Antibody Fv design against an Asgard NusA-like protein

The surface this binder covers is a stretch of helix and connecting loop on the transcription elongation factor NusA-like protein from the Asgard group. It combines a row of basic side chains with a patch of small polar and hydrophobic ones. Every structure here is a model, and each effect on binding is a computational judgment of the modelled interface, with nothing measured.

Target sequence: MKLPICVIDAQTNTLCRKCKQLYREGKISDIDIEISKIIIDASKSSKDLKGISFYSSYELSDVVMVITRKQDVALLSSPEIVDKIKQNTQKEVRFLEKTNNPKKLVESLLDPVPIVNVTTLYLPPFSDKEYKIEIEKKFKGKLPIPEEIIVQTITSVLDTEAYIEFV

Starting Fv: VH: QVQLQQSGAELVRPGTSVKVSCKASGYNFEDSELEWIKQRPGQGLEWIGVIDPEDGDTNYNEKFRVKATLTADKSSSTAYMQLSSLTSDDSAVYFCARFPLFYWGQGTLVTVSA VL: DIVMTQAAPSVPVTPGESVSISCRSSKSLDDSPLGNALFWFLQRPGQSPQVLIYRASDRASGVPDRFSGSGSGTAFTLRISRVEAEDVGVYYCMQNYDDDNTFGSGTRLEIK

Numbering runs sequentially along each chain and follows no antibody scheme. Binder residues are marked HC for heavy chain or LC for light chain, and unmarked residues belong to the target. Each candidate is built on, and compared with, the best design so far, called the reference.

At the start, HC Glu33 and HC Asp57 form salt bridges with Arg17, while HC Asp52 and HC Asp55 pair with Lys18. CDR-H3 lies over Thr12 and the loop residues Thr14, Leu15 and Cys16. The light chain reaches Asn13, Leu15 and the helical residues Lys20, Tyr23 and Arg24.

The first candidate combines LC D31L and LC D99L. In CDR-L1, LC Asp31 forms salt bridges with Lys20 and Arg24, while LC Asp99 in CDR-L3 only grazes Arg17. Of the two designs, the better predicted binder is the candidate, which becomes the reference. LC Leu31 just brushes Tyr23, but LC Leu99 rests against Arg17, Lys20 and Gln21, and HC Glu33 gains a hydrogen bond to the Arg17 backbone. Long polar side chains have hydrocarbon stems, and covering these may repay the lost salt bridges, though neither substitution is tested alone.

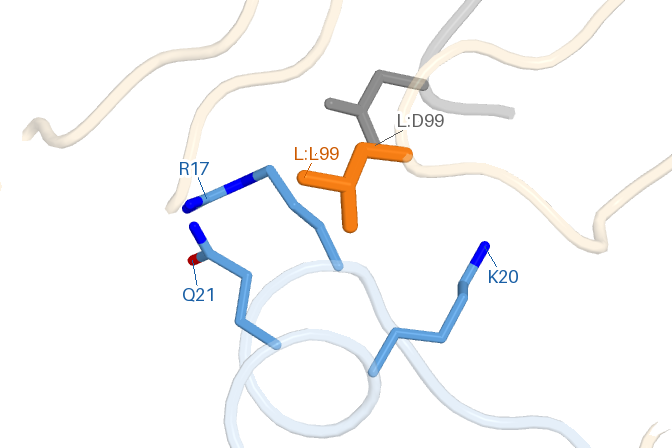
LC D99L beside target Arg17, Lys20 and Gln21, with the old side chain in gray, the new one in orange and target residues in blue. Here and below, any dashes link polar atoms that lie close in one sampled model; the description keeps to bonds found in a majority of the models.

LC Y54Q replaces a framework tyrosine that makes only glancing contact with Thr12 and Thr14. Predicted affinity stays about level, and the reference is kept. The glutamine hydrogen-bonds to Thr14 and the Thr12 backbone. Such bonds may do little more than replace those the same groups would make with water.

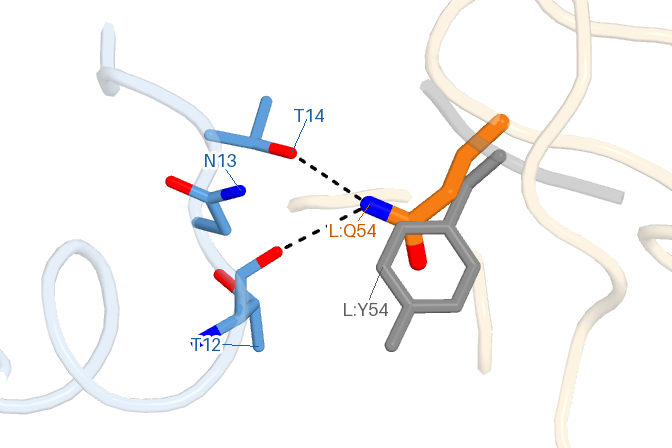
LC Y54Q with target Thr12, Asn13 and Thr14.

The next candidate carries HC E33V, HC D57Y, LC P33Y and LC N96E. HC Glu33 and HC Asp57 both pair with Arg17, LC Pro33 lies against Asp30, and LC Asn96 makes a backbone hydrogen bond with Lys20. The set appears strongly unfavorable to predicted binding and is dropped. The model finds no reliable placement for the Fv, so new contacts cannot be read. Removing two acidic partners of Arg17 is a plausible cause, but the four effects cannot be separated.

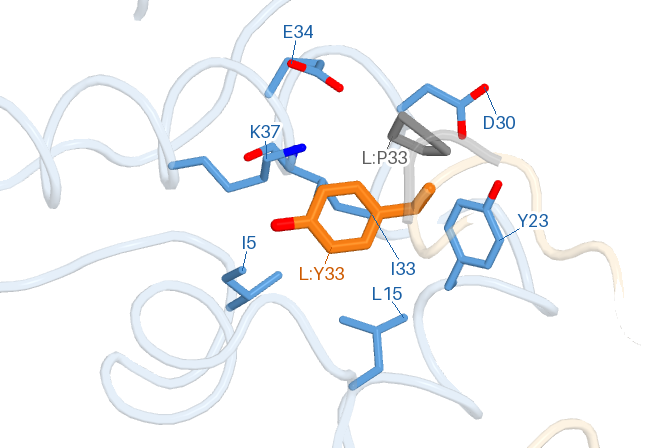
LC P33Y, laid onto the earlier design's pose, with target Ile5, Leu15, Tyr23, Asp30, Ile33, Glu34 and Lys37.

HC E33A changes that CDR-H1 glutamate alone. Besides its salt bridge, it hydrogen-bonds to the Arg17 backbone and packs against Cys16 and Arg17. Here the reference is the better predicted binder and stays. Alanine keeps no consistent contact with the target, which suggests that the site needs the glutamate's reach, its charge or both.

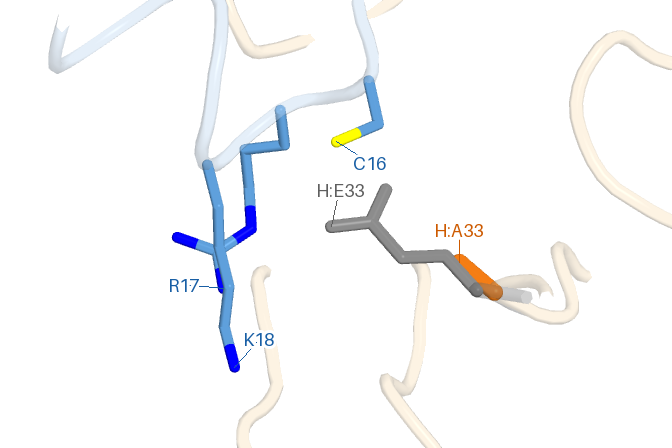
HC E33A with target Cys16, Arg17 and Lys18.

HC P100G replaces the CDR-H3 proline that sits against Thr12 and Thr14. Predicted affinity falls sharply, and the substitution is discarded. No dependable pose emerges. Glycine removes a packing surface and frees a backbone that proline restrains, so the loop may no longer hold its binding shape.

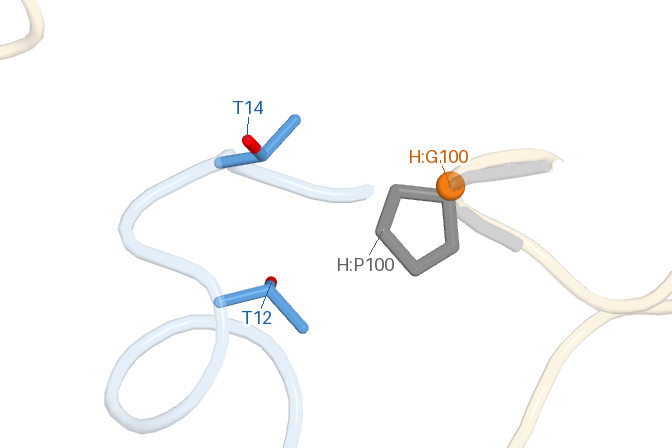
HC P100G with target Thr12 and Thr14.

LC P33I replaces another proline, in CDR-L1, which touches Asp30. It appears favorable to predicted binding, and this candidate becomes the reference. The isoleucine keeps the Asp30 contact and extends to the target's Ile33 and Glu34. A branched hydrophobic side chain probably covers this helix face more fully, enough to outweigh the loss of a salt bridge between LC Asp98 and Arg24.

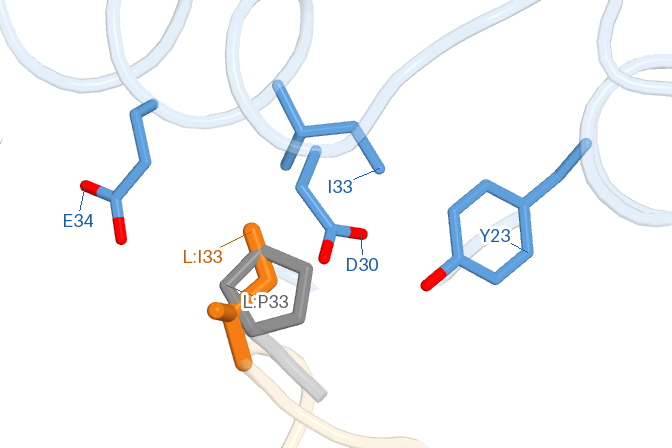
LC P33I with target Tyr23, Asp30, Ile33 and Glu34.

HC E33D, HC D52E, HC F99I and LC I33L come together. The old residues engage, respectively, Cys16 through Lys18, Lys18 alone, the patch from Ile8 to Cys16, and the helix around the target's Ile33. The reference is by far the better predicted binder and is retained. The candidate cannot be placed with confidence. Each swap preserves charge or hydrophobicity, so altered length and shape are the likely trouble, though no single substitution can be blamed.

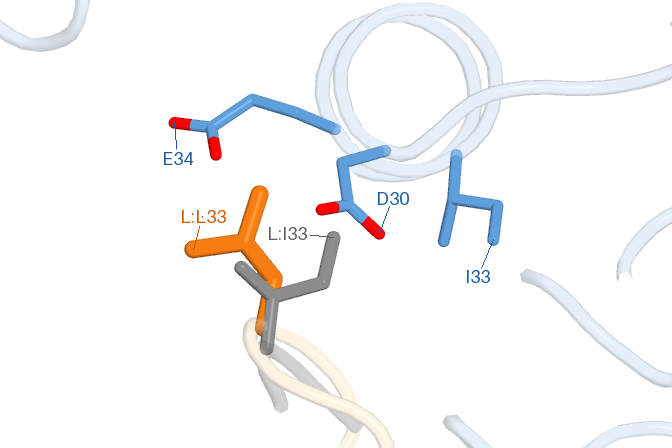
LC I33L with target Asp30, Ile33 and Glu34.

Another candidate pairs HC L101Y with LC S32R. HC Leu101 has no lasting target contact, and LC Ser32 lightly touches Tyr23 and Asp30. Computed affinity is essentially unchanged, so neither is kept. HC Tyr101 also stays clear of the target, while LC Arg32 hydrogen-bonds to Tyr23 and forms a salt bridge with Asp30. HC Phe99 meanwhile loses Ile8 and Asp9, so gains and losses may cancel.

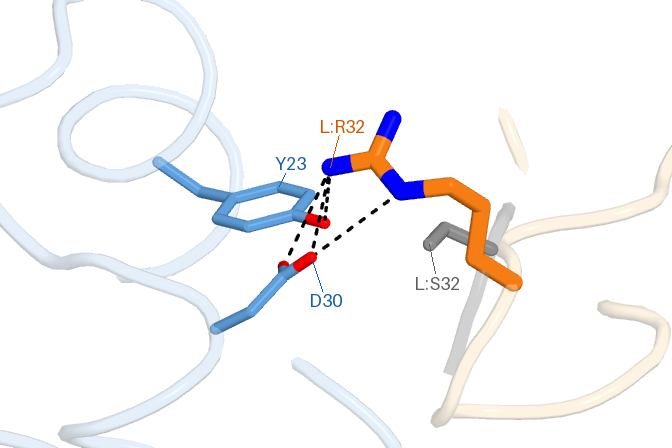
LC S32R with target Tyr23 and Asp30.

HC N59Y, HC L101Y, LC A37P and LC D100S form the next set. Only HC Asn59, in CDR-H2, has a steady target contact, against Arg17. The set appears favorable to predicted binding, and all four pass into the new reference. HC Tyr59 also lies against Arg17, and the other three still make no steady contact. Elsewhere, LC Ser32 gains a hydrogen bond to Asp30, and LC Ile33 a backbone hydrogen bond with Asn13. An aromatic ring is a good partner for arginine's flat, charged end, but changes in loop shape could equally explain the gain.

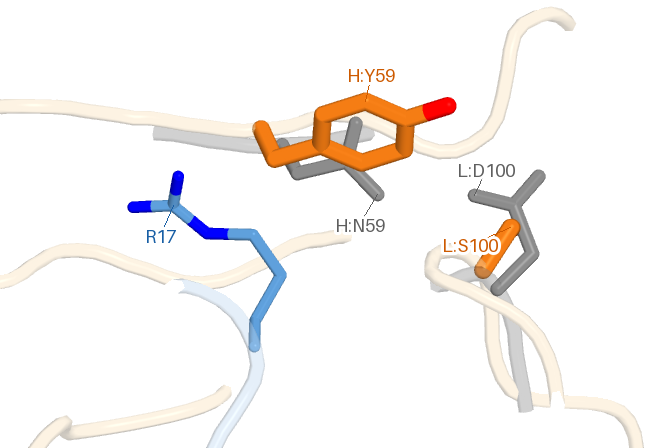
HC N59Y and LC D100S with target Arg17.

HC V50A and LC Y97N are tried together. HC Val50 packs against Arg17, while LC Tyr97 lies against Arg24 and makes a backbone hydrogen bond with it. The better predicted binder is the reference, which stands. LC Asn97 keeps the hydrogen bond but loses the packing. Arg17 still touches HC Ala50, gains HC Trp47, and trades its salt bridge with HC Asp57 for one with HC Glu35. Either the uncovering of Arg24 or this rearrangement could be the cost.

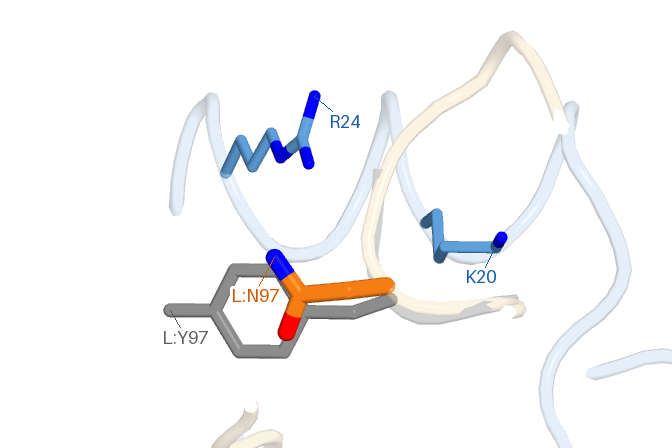
LC Y97N with target Lys20 and Arg24.

LC L31F enlarges a leucine that now rests against Tyr23. Predicted affinity holds about steady, and the leucine stays. Phenylalanine reaches Leu15 and Lys20 as well as Tyr23, but the backbone hydrogen bond between LC Ile33 and Asn13 disappears. The position seems to accept either hydrophobic side chain without rewarding extra bulk.

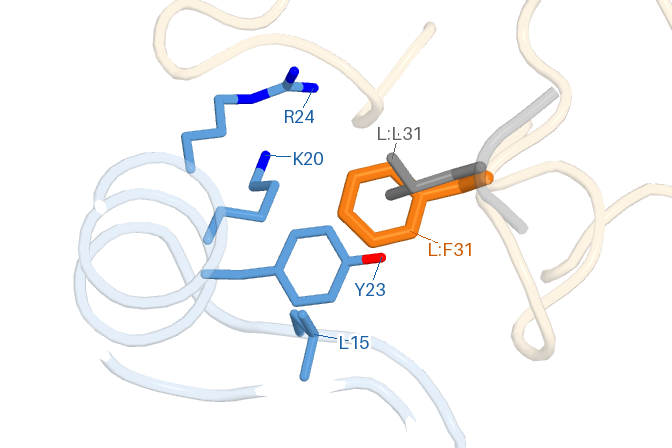
LC L31F with target Leu15, Lys20, Tyr23 and Arg24.

HC V50A now comes alone, shortening the valine next to Arg17. It appears inconsequential for predicted binding and is not carried forward. Arg17 again contacts HC Ala50 and HC Trp47 and switches from HC Asp57 to HC Glu35. Since this rearrangement is tolerated, the earlier loss points to LC Y97N, and probably to the missing ring against Arg24.

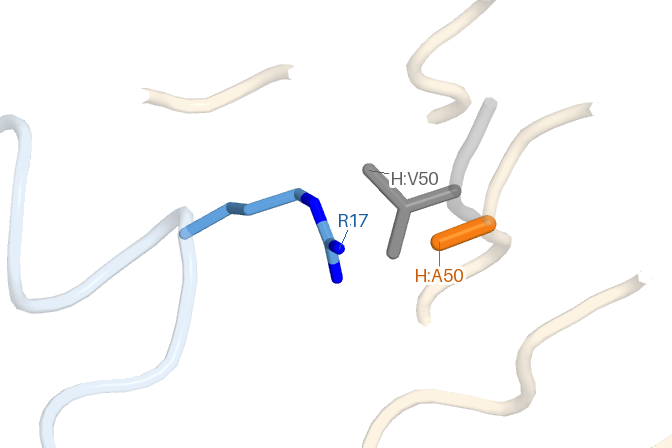
HC V50A with target Arg17.

A further candidate combines HC E33D, HC F99I, HC P100T and LC N96D. HC Glu33 holds Cys16 through Lys18, HC Phe99 covers Ile8 and Thr14 through Cys16, HC Pro100 meets Ile8 and Thr12, and LC Asn96 hydrogen-bonds to Lys20 and the Leu15 backbone. The reference is much the better predicted binder and remains in place. HC Asp33 keeps only its bond to the Arg17 backbone, HC Ile99 loses steady contact, and HC Thr100 touches just Thr14. LC Asp96 gains a salt bridge with Lys20 but lets go of Leu15. The shorter acid and smaller hydrophobe seem unable to reach their partners, although their individual costs are unknown.

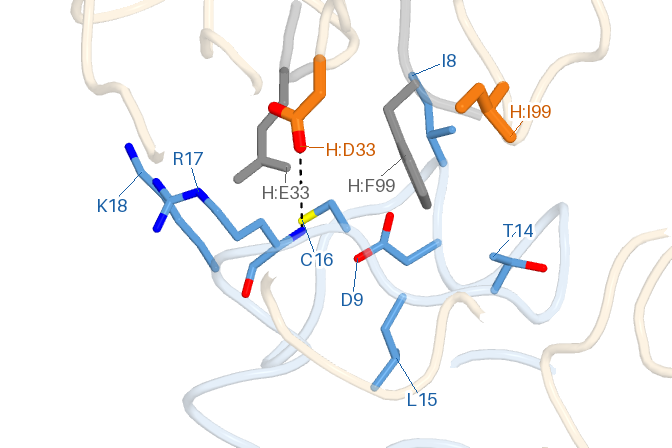
HC E33D and HC F99I with target Ile8, Asp9, Thr14, Leu15, Cys16, Arg17 and Lys18.

HC P100Y puts a large aromatic in place of the proline against Ile8 and Thr12. Predicted affinity falls, and the proline stays. The tyrosine touches Ile8, Asp9, Thr12 and Thr14 and hydrogen-bonds to Asp9, but HC Phe99 and LC Phe39 lose Thr14, and LC Tyr54 loses Thr12. With both glycine and tyrosine faring worse, proline's compact, rigid ring probably serves to seat its neighbors.

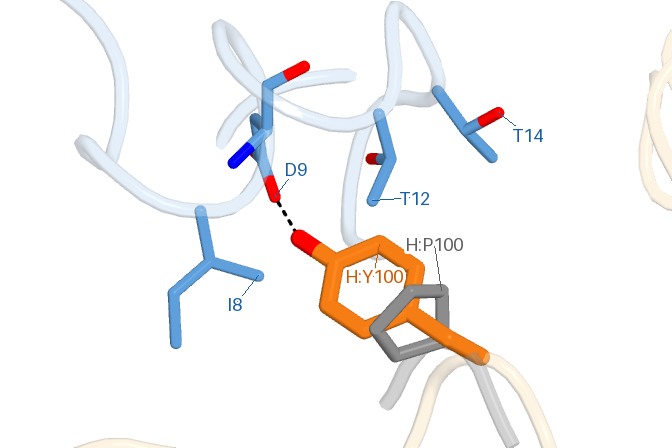
HC P100Y with target Ile8, Asp9, Thr12 and Thr14.

HC S32M is paired with LC R55Y. HC Ser32 has no regular target contact, while LC Arg55 in CDR-L2 lies against Asn13 and hydrogen-bonds to its backbone. The pair appears unfavorable to predicted binding and is set aside. The methionine reaches Ile8, and the tyrosine shifts to Thr14 and the Leu15 backbone. HC Glu33 loses Cys16 and its bond to the Lys18 backbone, and HC Pro100 loses Ile8. The new contacts may displace better ones, and either substitution could be responsible.

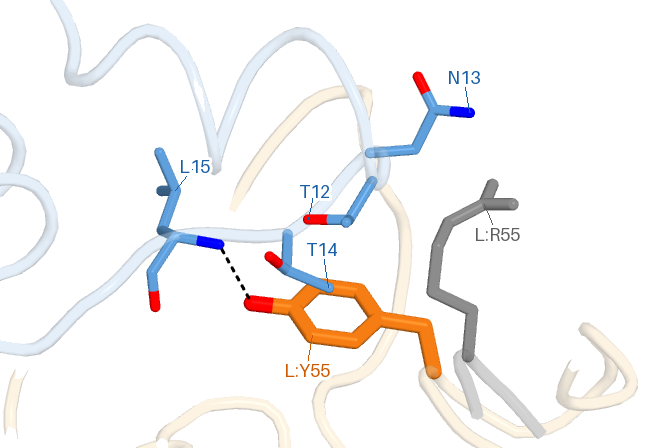
LC R55Y with target Thr12, Asn13, Thr14 and Leu15.

The best design overall carries HC N59Y and L101Y with LC D31L, P33I, A37P, D99L and D100S. It is predicted to bind far better than the starting Fv, with a confidently modelled interface.

Final Fv: VH: QVQLQQSGAELVRPGTSVKVSCKASGYNFEDSELEWIKQRPGQGLEWIGVIDPEDGDTYYNEKFRVKATLTADKSSSTAYMQLSSLTSDDSAVYFCARFPYFYWGQGTLVTVSA VL: DIVMTQAAPSVPVTPGESVSISCRSSKSLDLSILGNPLFWFLQRPGQSPQVLIYRASDRASGVPDRFSGSGSGTAFTLRISRVEAEDVGVYYCMQNYDLSNTFGSGTRLEIK

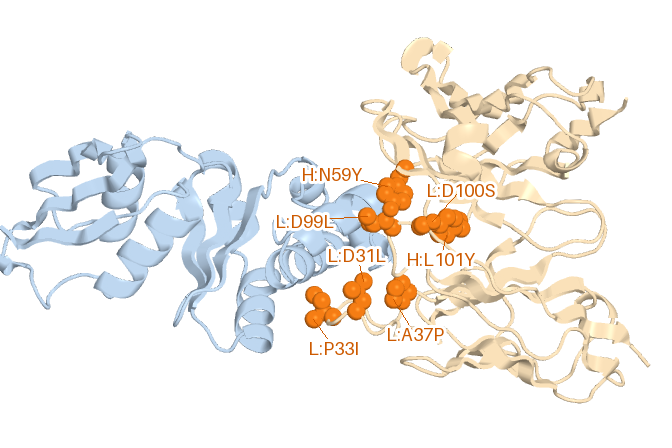
The whole final complex, with the target in pale blue, the binder in pale orange and side chains that differ from the start as orange spheres.

For this target, the predictions favor acidic partners for Arg17 and Lys18, with glutamate at HC 33 supported by aspartates at HC 52, 55 and 57. They favor proline at HC 100 against Ile8 and Thr12. Phenylalanine at HC 99, arginine at LC 55 and asparagine at LC 96 hold the Asn13 to Cys16 loop and look worth keeping, though each is replaced only in combination. Along the helices, the favored side chains are hydrophobic or aromatic: isoleucine at LC 33 against the target's Ile33, and probably tyrosine at LC 97 against Arg24. Leucine at LC 99, leucine or phenylalanine at LC 31, and tyrosine at HC 59 fit that pattern, with benefits seen only as part of a group.

The predictions argue against shortening HC Glu33, replacing HC Pro100, or changing several central contacts at once, even conservatively. Extra hydrogen bonds or salt bridges from LC 54 and LC 32 bring no clear predicted gain, and added bulk is best avoided wherever it displaces neighboring contacts.